# A nanobody interface on a Lysobacter PRC-barrel domain

The target was a PRC-barrel domain protein from Lysobacter, and the sequence used may be a single domain of it. Its site spanned strands and neighbouring loops, mixing charged side chains with hydrophobic patches and exposed backbone.

Target sequence: MDPQAPRLYADPRGIWRDDGAGRVHGIRWADIDGIDGYAIDVVDRKLIFVELGTVSGDSLELRTDWPGYREVATAMSVHLPGLDLDALKRLEFALPDDPPAVLWWRD

Starting nanobody (VHH): EVQLVESGGGLVQPGGSLRLSCAASGFTIRYERMYWVRQAPGKGLEWVSEIIPDPDYTKYADSVEGRFTISRDNAKNTLYLQMNSLRPEDTAVYYCAKRNWGGDDLEDLFASRGQGTLVTVSS

Computed backbone of the complex, before any changes:
């Protein structure tokens, strides 16, 4: 069973994660309540995740090394007022033992 | 609609084994952090295991490490927990869960869980 990274993209509606088999899951810009970032240690490297949450409690997880992440991160800075793109870039320095970094909250 | 349905629980003797299943619908588990949590009679929720997607990386509570194995079948959109060398203290209702946004404690964090499946370990 070969792993396959999803493809990430953004459009005027929101952010989408496509598994390549016709399953697309996403989050609409208007529904995003907040964004956290965190790191996980795996055997041979560190993985960085960005979690986008809604008021209902649903969330979408993005891994920063999945195809399309850079374009999605740029789109977040465009669509989400006050989001600090430099804070997103600083996630590369996140430590696994750190609490999740709060990247953005909706006012 | 997101749904999680656990199955595979039952009565087993100490030292026995069970395999729990969790059928997911309304989302693709392949790219989600997925969890097993449990609730012993009269106790709060306890985190048991986590699978982090792609490549899959697994984590376990100290009390179950070496005995339990979390896995998933992406084609069936199903999460599993293989439980070996079961002990009486493993008796609990087991839930599979998707992590909720904004939760401050385990009940809120894992509110997106199924109905649970009862595992009883008794001689």
């Amino acid at each position: 069973m070969d792993p396959q990274a999803p493809r990430l993209y953004a459009d005027p509606r929101g952010i989408w994660r496509d598994d390549g088999a016709g399953r697309v899951h996403g989050i609409r810009w208007a529904d995003i309540d907040g964004i956290d970032g965190y790191a996980i240690d795996v055997v041979d490297r560190k993985l960085i995740f960005v979690e986008l949450g809604t008021v209902s409690g649903d969330s979408l997880e993005l891994r920063t090394d999945w195809p399309g992440y850079r374009e999605v991160a740029t789109a977040m800075s465009v669509h989400l007022p006050g989001l600090d793109l430099d804070a997103l870039k600083r996630l590369e320095f996140a430590l696994p033992d750190d609490p999740p970094a709060v990247l953005w909250w909706r006012d | 609609e997101v749904q999680l349905v656990e199955s595979g629980g039952g009565l087993v003797q100490p030292g026995g084994s069970l395999r729990l299943s969790c059928a997911a619908s309304g989302f693709t588990i392949r790219y989600e952090r997925m969890y097993w949590v449990r609730q012993a009679p009269g106790k709060g929720l306890e985190w048991v295991s986590e699978i982090i997607p792609d490549p899959d990386y697994t984590k376990y509570a100290d009390s179950v490490e070496g005995r339990f194995t979390i896995s998933r079948d992406n084609a069936k959109n199903t999460l599993y927990l293989q439980m070996n060398s079961l002990r009486p203290e493993d008796t609990a209702v087991y839930y599979c869960a998707k992590r909720n946004w904004g939760g401050d404690d385990l009940e809120d964090l894992f509110a997106s869980r199924g109905q649970g499946t009862l595992v009883t370990v008794s001689s």

Every structure and binding outcome here was a prediction from a modelled interface, not a measurement. At each step, a script made changes to the parent sequence, meaning the best design so far, and the variant was compared with that parent. Numbering is sequential along each chain and follows no antibody scheme.

## CDR2 and CDR1 at the target's loops and strands

Step 1 combined D54N and Y57V in the binder's CDR2 loop, and predicted affinity fell sharply. D54 had only grazed target R63, while Y57 had rested against target V42. The variant could not be placed reliably. A short valine may have failed to reach that patch, or the amide at 54 may have fitted poorly, but the pairing did not separate these possibilities.

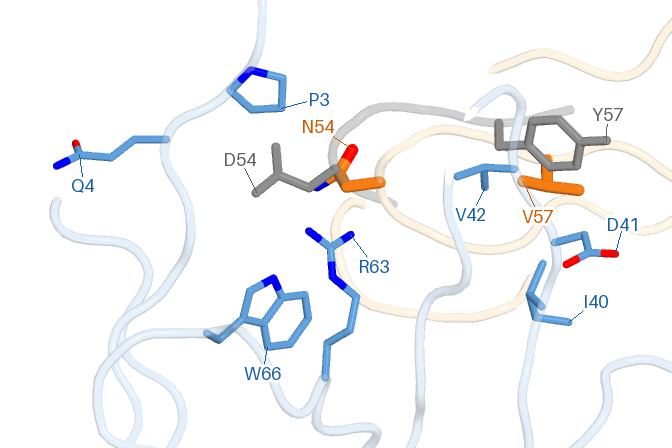
D54N and Y57V near target V42, R63 and W66, with old side chains in gray, new ones in orange and target residues in blue. In every panel, a dashed line is a polar contact in that particular model; the text follows the consensus of the predictions, so the two can differ.

Step 2 made E32P and R33S in CDR1, and the modelled interaction got weaker. E32 had formed a salt bridge with target R17, and R33 had hydrogen-bonded to target Y38 while lying against Y38 and I40. No dependable pose emerged. Proline removes the charge and constrains the backbone, and serine lacks arginine's reach, so either could have contributed.

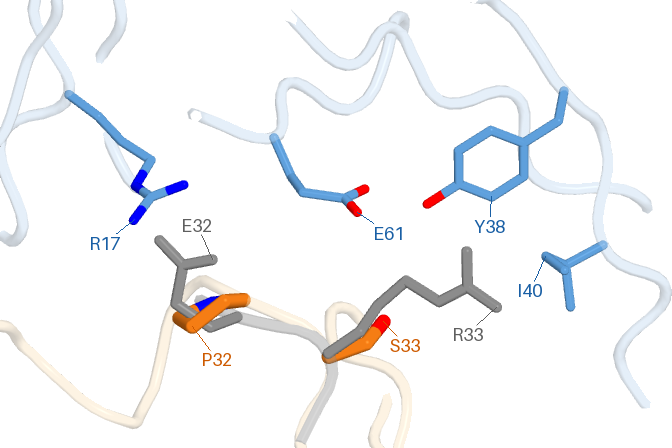
E32P and R33S, laid onto the parent's pose, beside target R17, Y38 and I40.

## CDR3 and the other binder loops along the strands

Step 3 paired E32N with the CDR3 change W101F, and predicted affinity decreased. W101 had covered target G34, I35, D36, E51, G53 and G57, with a main-chain hydrogen bond to G57. Glycine-rich surfaces like this let a flat ring approach the backbone closely. The variant's placement was uncertain, leaving both the smaller ring and the loss of the charge facing target R17 as possible causes.

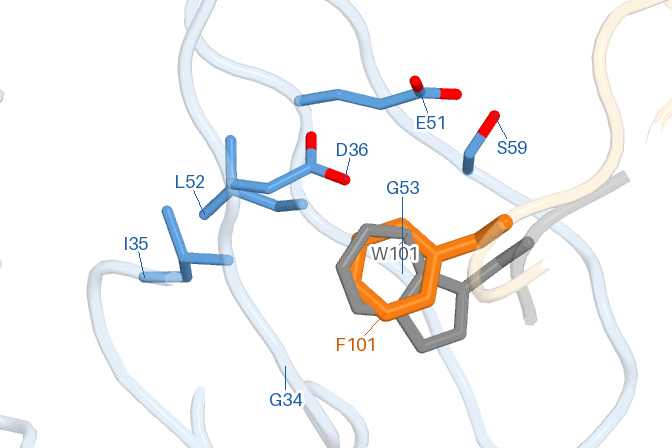
W101F among target G34, I35, D36, E51 and G53.

In step 4, E32Q with I52Y was predicted to be deleterious. Glutamine kept glutamate's length but could not form its salt bridge to target R17. I52 had sat against target I40 and F49, where tyrosine may have been too bulky. With no trustworthy pose, both explanations remained inferences, although every pair that neutralised E32 had now fared worse.

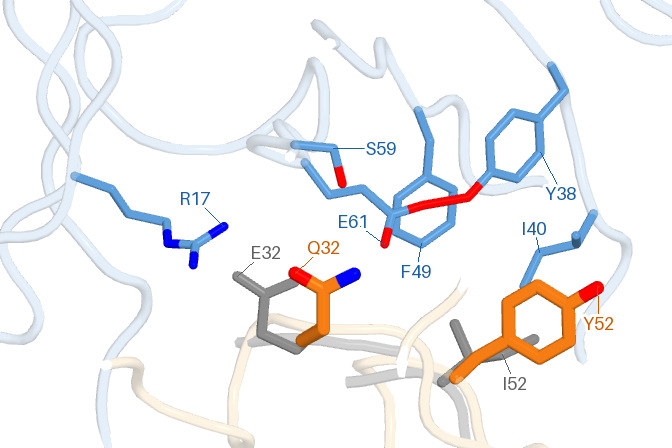
E32Q and I52Y with target R17, I40 and F49.

Step 5 tried Y57L and K59Q, and predicted affinity stayed about the same. L57 kept the contact with target V42, suggesting that an aromatic ring was not required there. Q59 gave up lysine's marginal contact with target I40. Elsewhere, binder N100 settled against target G57, while binder R30 lost its hold on target Q4. The changes were not carried forward.

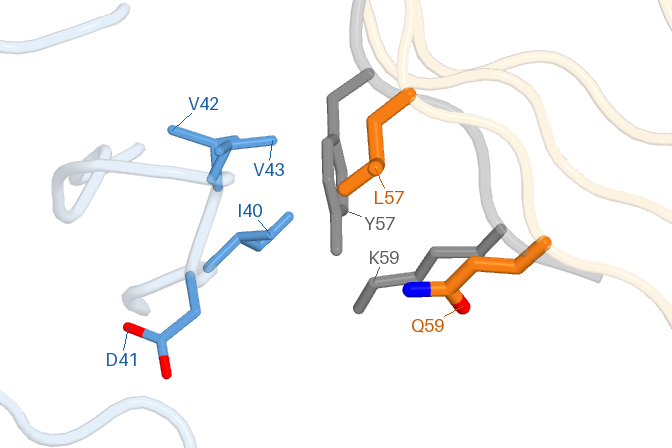
Y57L and K59Q along target I40, D41, V42 and V43.

With Y31M and I52D in step 6, the modelled interaction weakened. Y31 had hydrogen-bonded to the backbone of target Q4 and nestled among target P6, R17, D19 and W66. Methionine lacks tyrosine's hydroxyl, and aspartate at 52 would have brought a charge beside the hydrophobic target I40 and F49. That charge was a plausible cost, but no reliable geometry was available to check it.

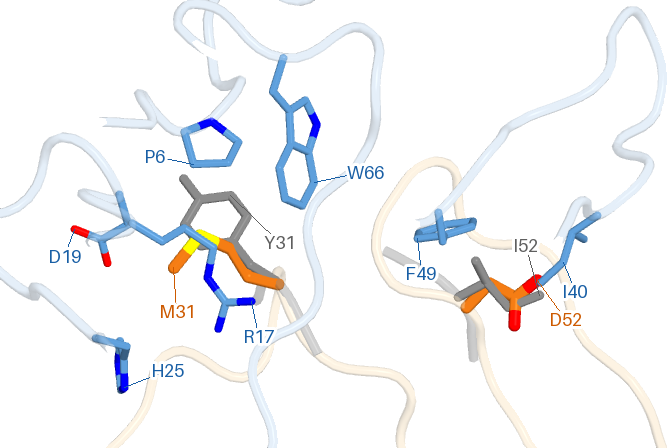
Y31M and I52D with target P6, R17, D19, I40 and F49.

Step 7 introduced R33G and W101S, and predicted affinity decreased greatly. The binder lost both the arginine that had engaged target Y38 and I40 and the ring that had covered the glycine-rich patch. No convincing complex was found, probably because glycine and serine left too little surface to replace them.

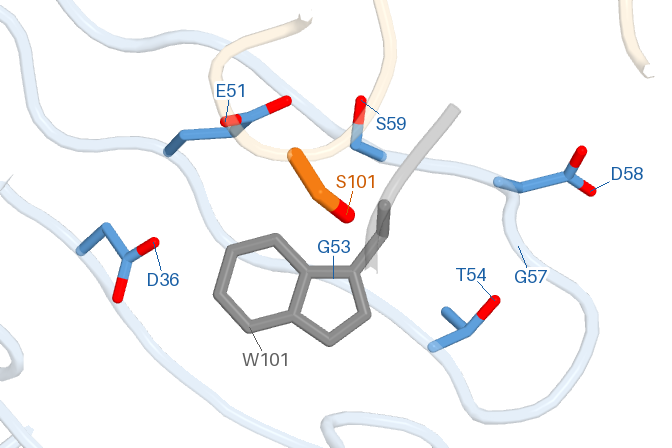
W101S, superimposed on the parent's pose, near target D36, E51, G53 and G57.

Step 8 brought D54N and W101F together, and predicted affinity fell. The variant had no well-defined placement. D54's faint contact with target R63 offered little explanation, and its replacement could not be separated from the shrinking of the ring over the patch around target G53.

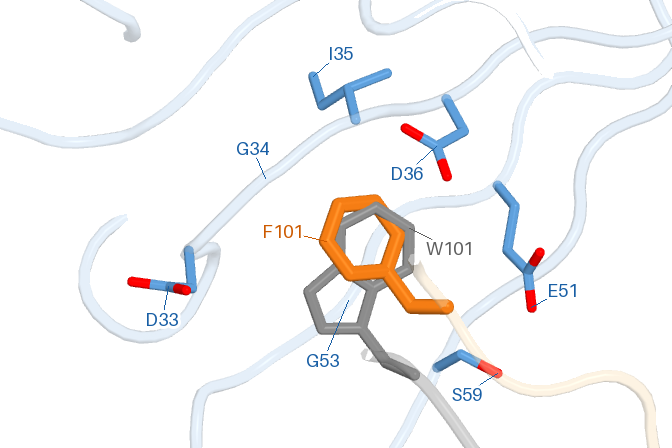
W101F beside target D33, G34, I35, D36 and E51.

Step 9, I52L with W101F, was predicted to be neutral. F101 reproduced tryptophan's contacts, including the main-chain bond to target G57, so a single ring appeared able to cover the patch. L52 still met target I40 but no longer F49, and binder R30 gained a hydrogen bond to target Q4. This cast more suspicion on E32N and D54N in steps 3 and 8. The parent sequence was retained.

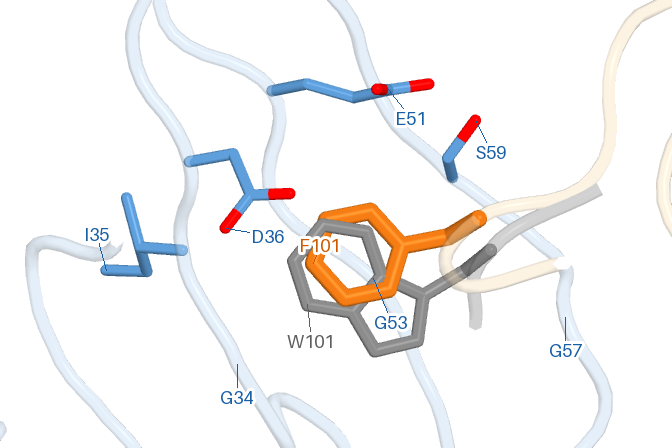
W101F with target G34, I35, G53 and G57.

In step 10, Y31N and W101F left predicted affinity essentially unchanged. N31 stayed against target P6 and W66 and hydrogen-bonded to D19, but lacked tyrosine's contacts with Q4 and R17. F101 again behaved like tryptophan. Binder R30 gained a bond to the backbone of target D19, and binder R33 a salt bridge to target E61, perhaps offsetting the losses. Neither change was adopted at this step.

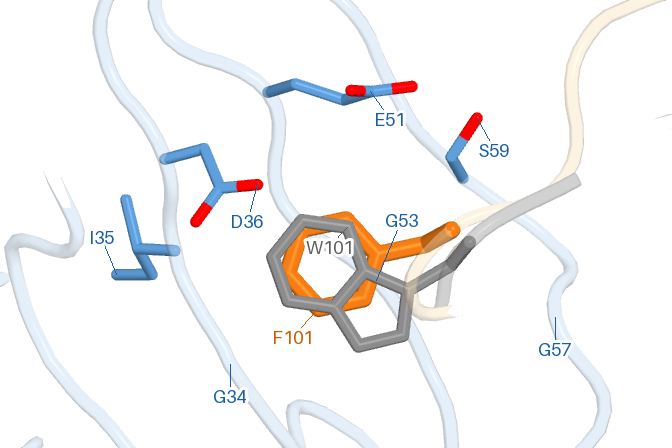
W101F facing target D36, E51, G57 and S59.

Step 11 made G26S and R99N, and the modelled interaction got much weaker. G26 had only brushed target H25, whereas R99 had formed a salt bridge with target E51. The shorter, neutral asparagine could not supply that pairing, though replacing glycine might also have strained CDR1. The resulting pose was too uncertain to interpret, and the starting design remained the parent sequence.

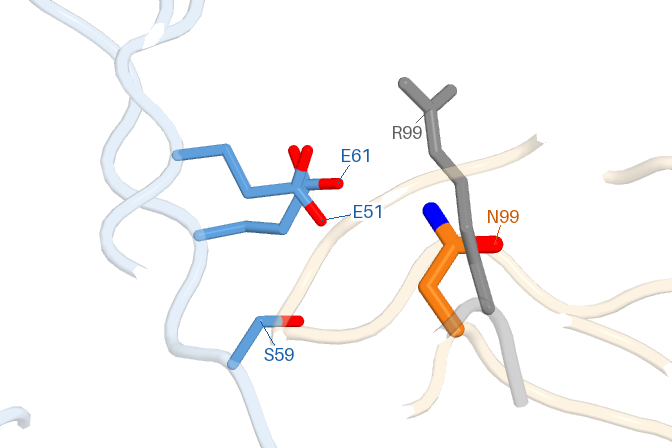
R99N, placed on the parent's pose, near target E51, S59 and E61.

## CDR1 and CDR2 around the target's N-terminal region

Step 12 combined Y31L and D54Q, and predicted affinity rose sharply. Where D54 had hardly reached target R63, Q54 lay against target D2, Q4 and A5, hydrogen-bonded to W66 and used its backbone to bond to R63. L31 kept contact with target P6, R17 and D19 while giving up Q4 and W66.

Neighbouring contacts also changed. Binder R30 bonded to the backbone of target D19, and binder R33 gained target F49 and a salt bridge to E61 while losing its packing against Y38. Binder I52 loosened from target I40 and F49. Glutamine's extra reach and lack of charge may have suited the region near target D2, and the smaller leucine may have made room, but neither change was isolated. Both entered the parent sequence.

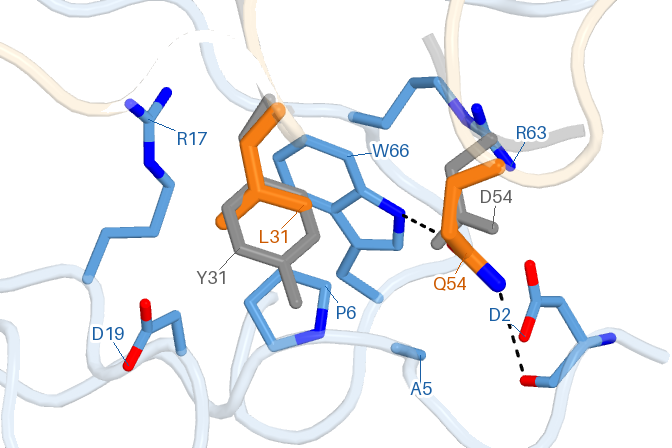
Y31L and D54Q among target D2, A5, P6, R17, R63 and W66.

Step 13, T28V with Q54R, was predicted to be strongly deleterious. In the new parent, T28 had touched and hydrogen-bonded to target R23, and valine offers a similar shape without the hydroxyl. Arginine at 54 may have crowded the space by target A5 and W66 or been repelled by R63. No credible pose was obtained to distinguish these effects.

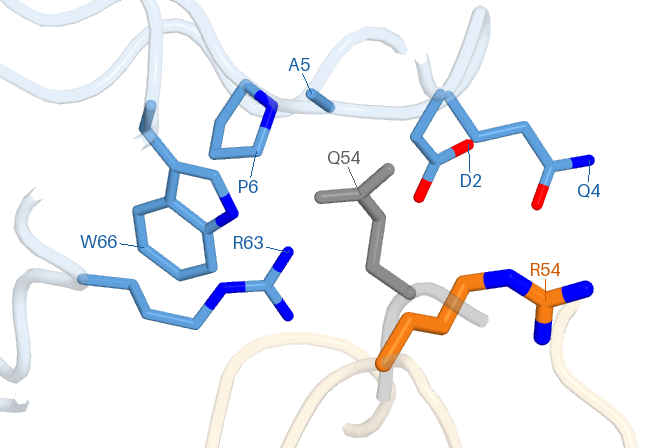
Q54R near target D2, Q4, A5, R63 and W66.

## The strand surface and its CDR1 rim

Step 14 introduced T28D and R99L, and predicted affinity fell steeply. Aspartate might in principle have paired with target R23, threonine's former partner, but leucine could not replace the salt bridge to target E51. The binder's position was unresolved. Together with step 11, this suggested a need for arginine at 99, although both pairs altering T28 had also fared badly.

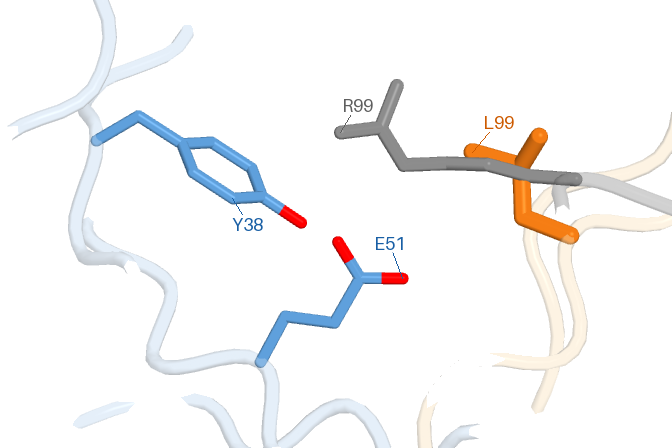
R99L, overlaid on the parent's pose, with target Y38 and E51.

After K98Y and W101T in step 15, the modelled interaction got weaker. K98 had been in slight contact with target S59, and Y98 found no consistent partner. T101 touched only target E51, losing the rest of the patch and the main-chain bond to G57, which seemed the likelier cost. Binder Q54 traded its bond to target W66 for one to the backbone of A5, and binder Y57 gained a bond to target D44.

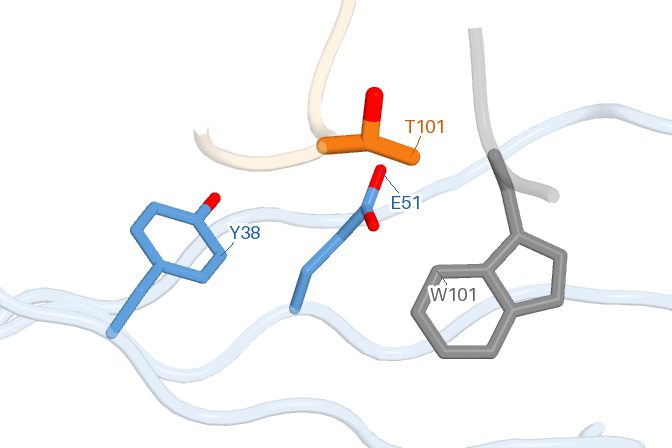
W101T beside target Y38 and E51, with the parent binder laid onto the new pose.

Step 16 paired R33N with I52K, and predicted affinity decreased markedly. N33 hydrogen-bonded to target Y38 and E61 but lost arginine's salt bridge and its packing against I40 and F49. K52 reached target Y38 and I40, hydrogen-bonding to the former. The pose shifted: binder L31 gained a backbone bond to target R17, but T28 no longer packed against target R23, nor Q54 against target Q4 and A5. The new hydrogen bonds apparently did not compensate for the lost charge pairing and fit.

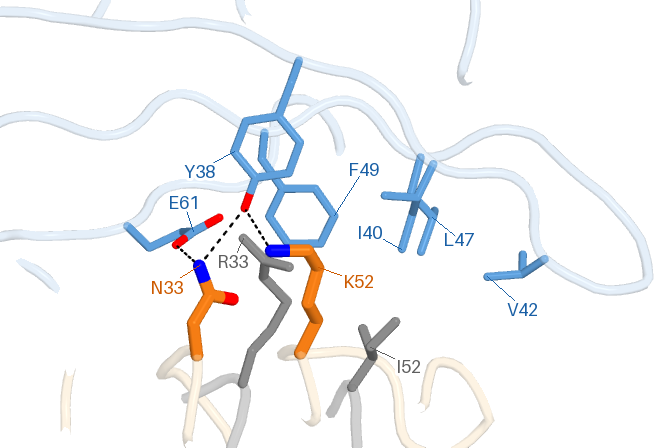
R33N and I52K with target Y38, I40, F49 and E61.

Step 17 made F27N and W101F, and predicted affinity increased. F27 had had no consistent target partner, and N27 only skimmed target H25. F101 preserved tryptophan's contacts, and binder Y57 gained a hydrogen bond to target D44. These small differences did not clearly explain the gain, and neither change could be credited alone. Both were kept.

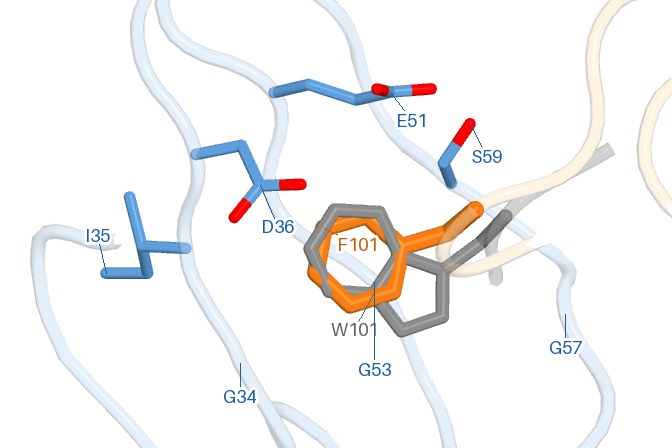
W101F over target G34, I35, D36, E51, G53 and G57.

## The interface as a whole

The best design carried F27N, Y31L, D54Q and W101F, and its predicted affinity was far above that of the starting nanobody. Its interface was modelled with confidence.

Final nanobody: EVQLVESGGGLVQPGGSLRLSCAASGNTIRLERMYWVRQAPGKGLEWVSEIIPQPDYTKYADSVEGRFTISRDNAKNTLYLQMNSLRPEDTAVYYCAKRNFGGDDLEDLFASRGQGTLVTVSS

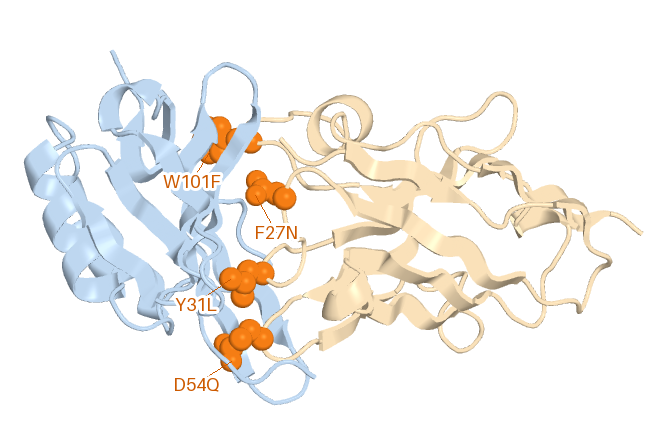
The whole final complex, with the target in pale blue, the binder in pale orange and the side chains that differ from the start as orange spheres.

Because changes always came in pairs, the preferences at single positions remained inferences. On the target's strands, the predictions favored complementary charges: binder E32 against target R17, R99 against target E51, and R33 against target E61, where arginine's length also reached Y38, I40 and F49. They favored an aromatic ring at binder 101, either phenylalanine or tryptophan, covering the glycine-rich patch with its backbone bonded to target G57.

Near the target's N-terminus and W66, the predictions favored glutamine at binder 54 together with leucine at 31. They also supported keeping threonine at 28 beside target R23, isoleucine or leucine at 52 beside target I40, and tyrosine or leucine at 57 against target V42.

The binder changes to avoid, judging by the pairs in which predicted affinity fell, were removing the charge at 32, 33 or 99, putting a small polar residue at 101, placing a charge or tyrosine at 52, and using asparagine or arginine at 54.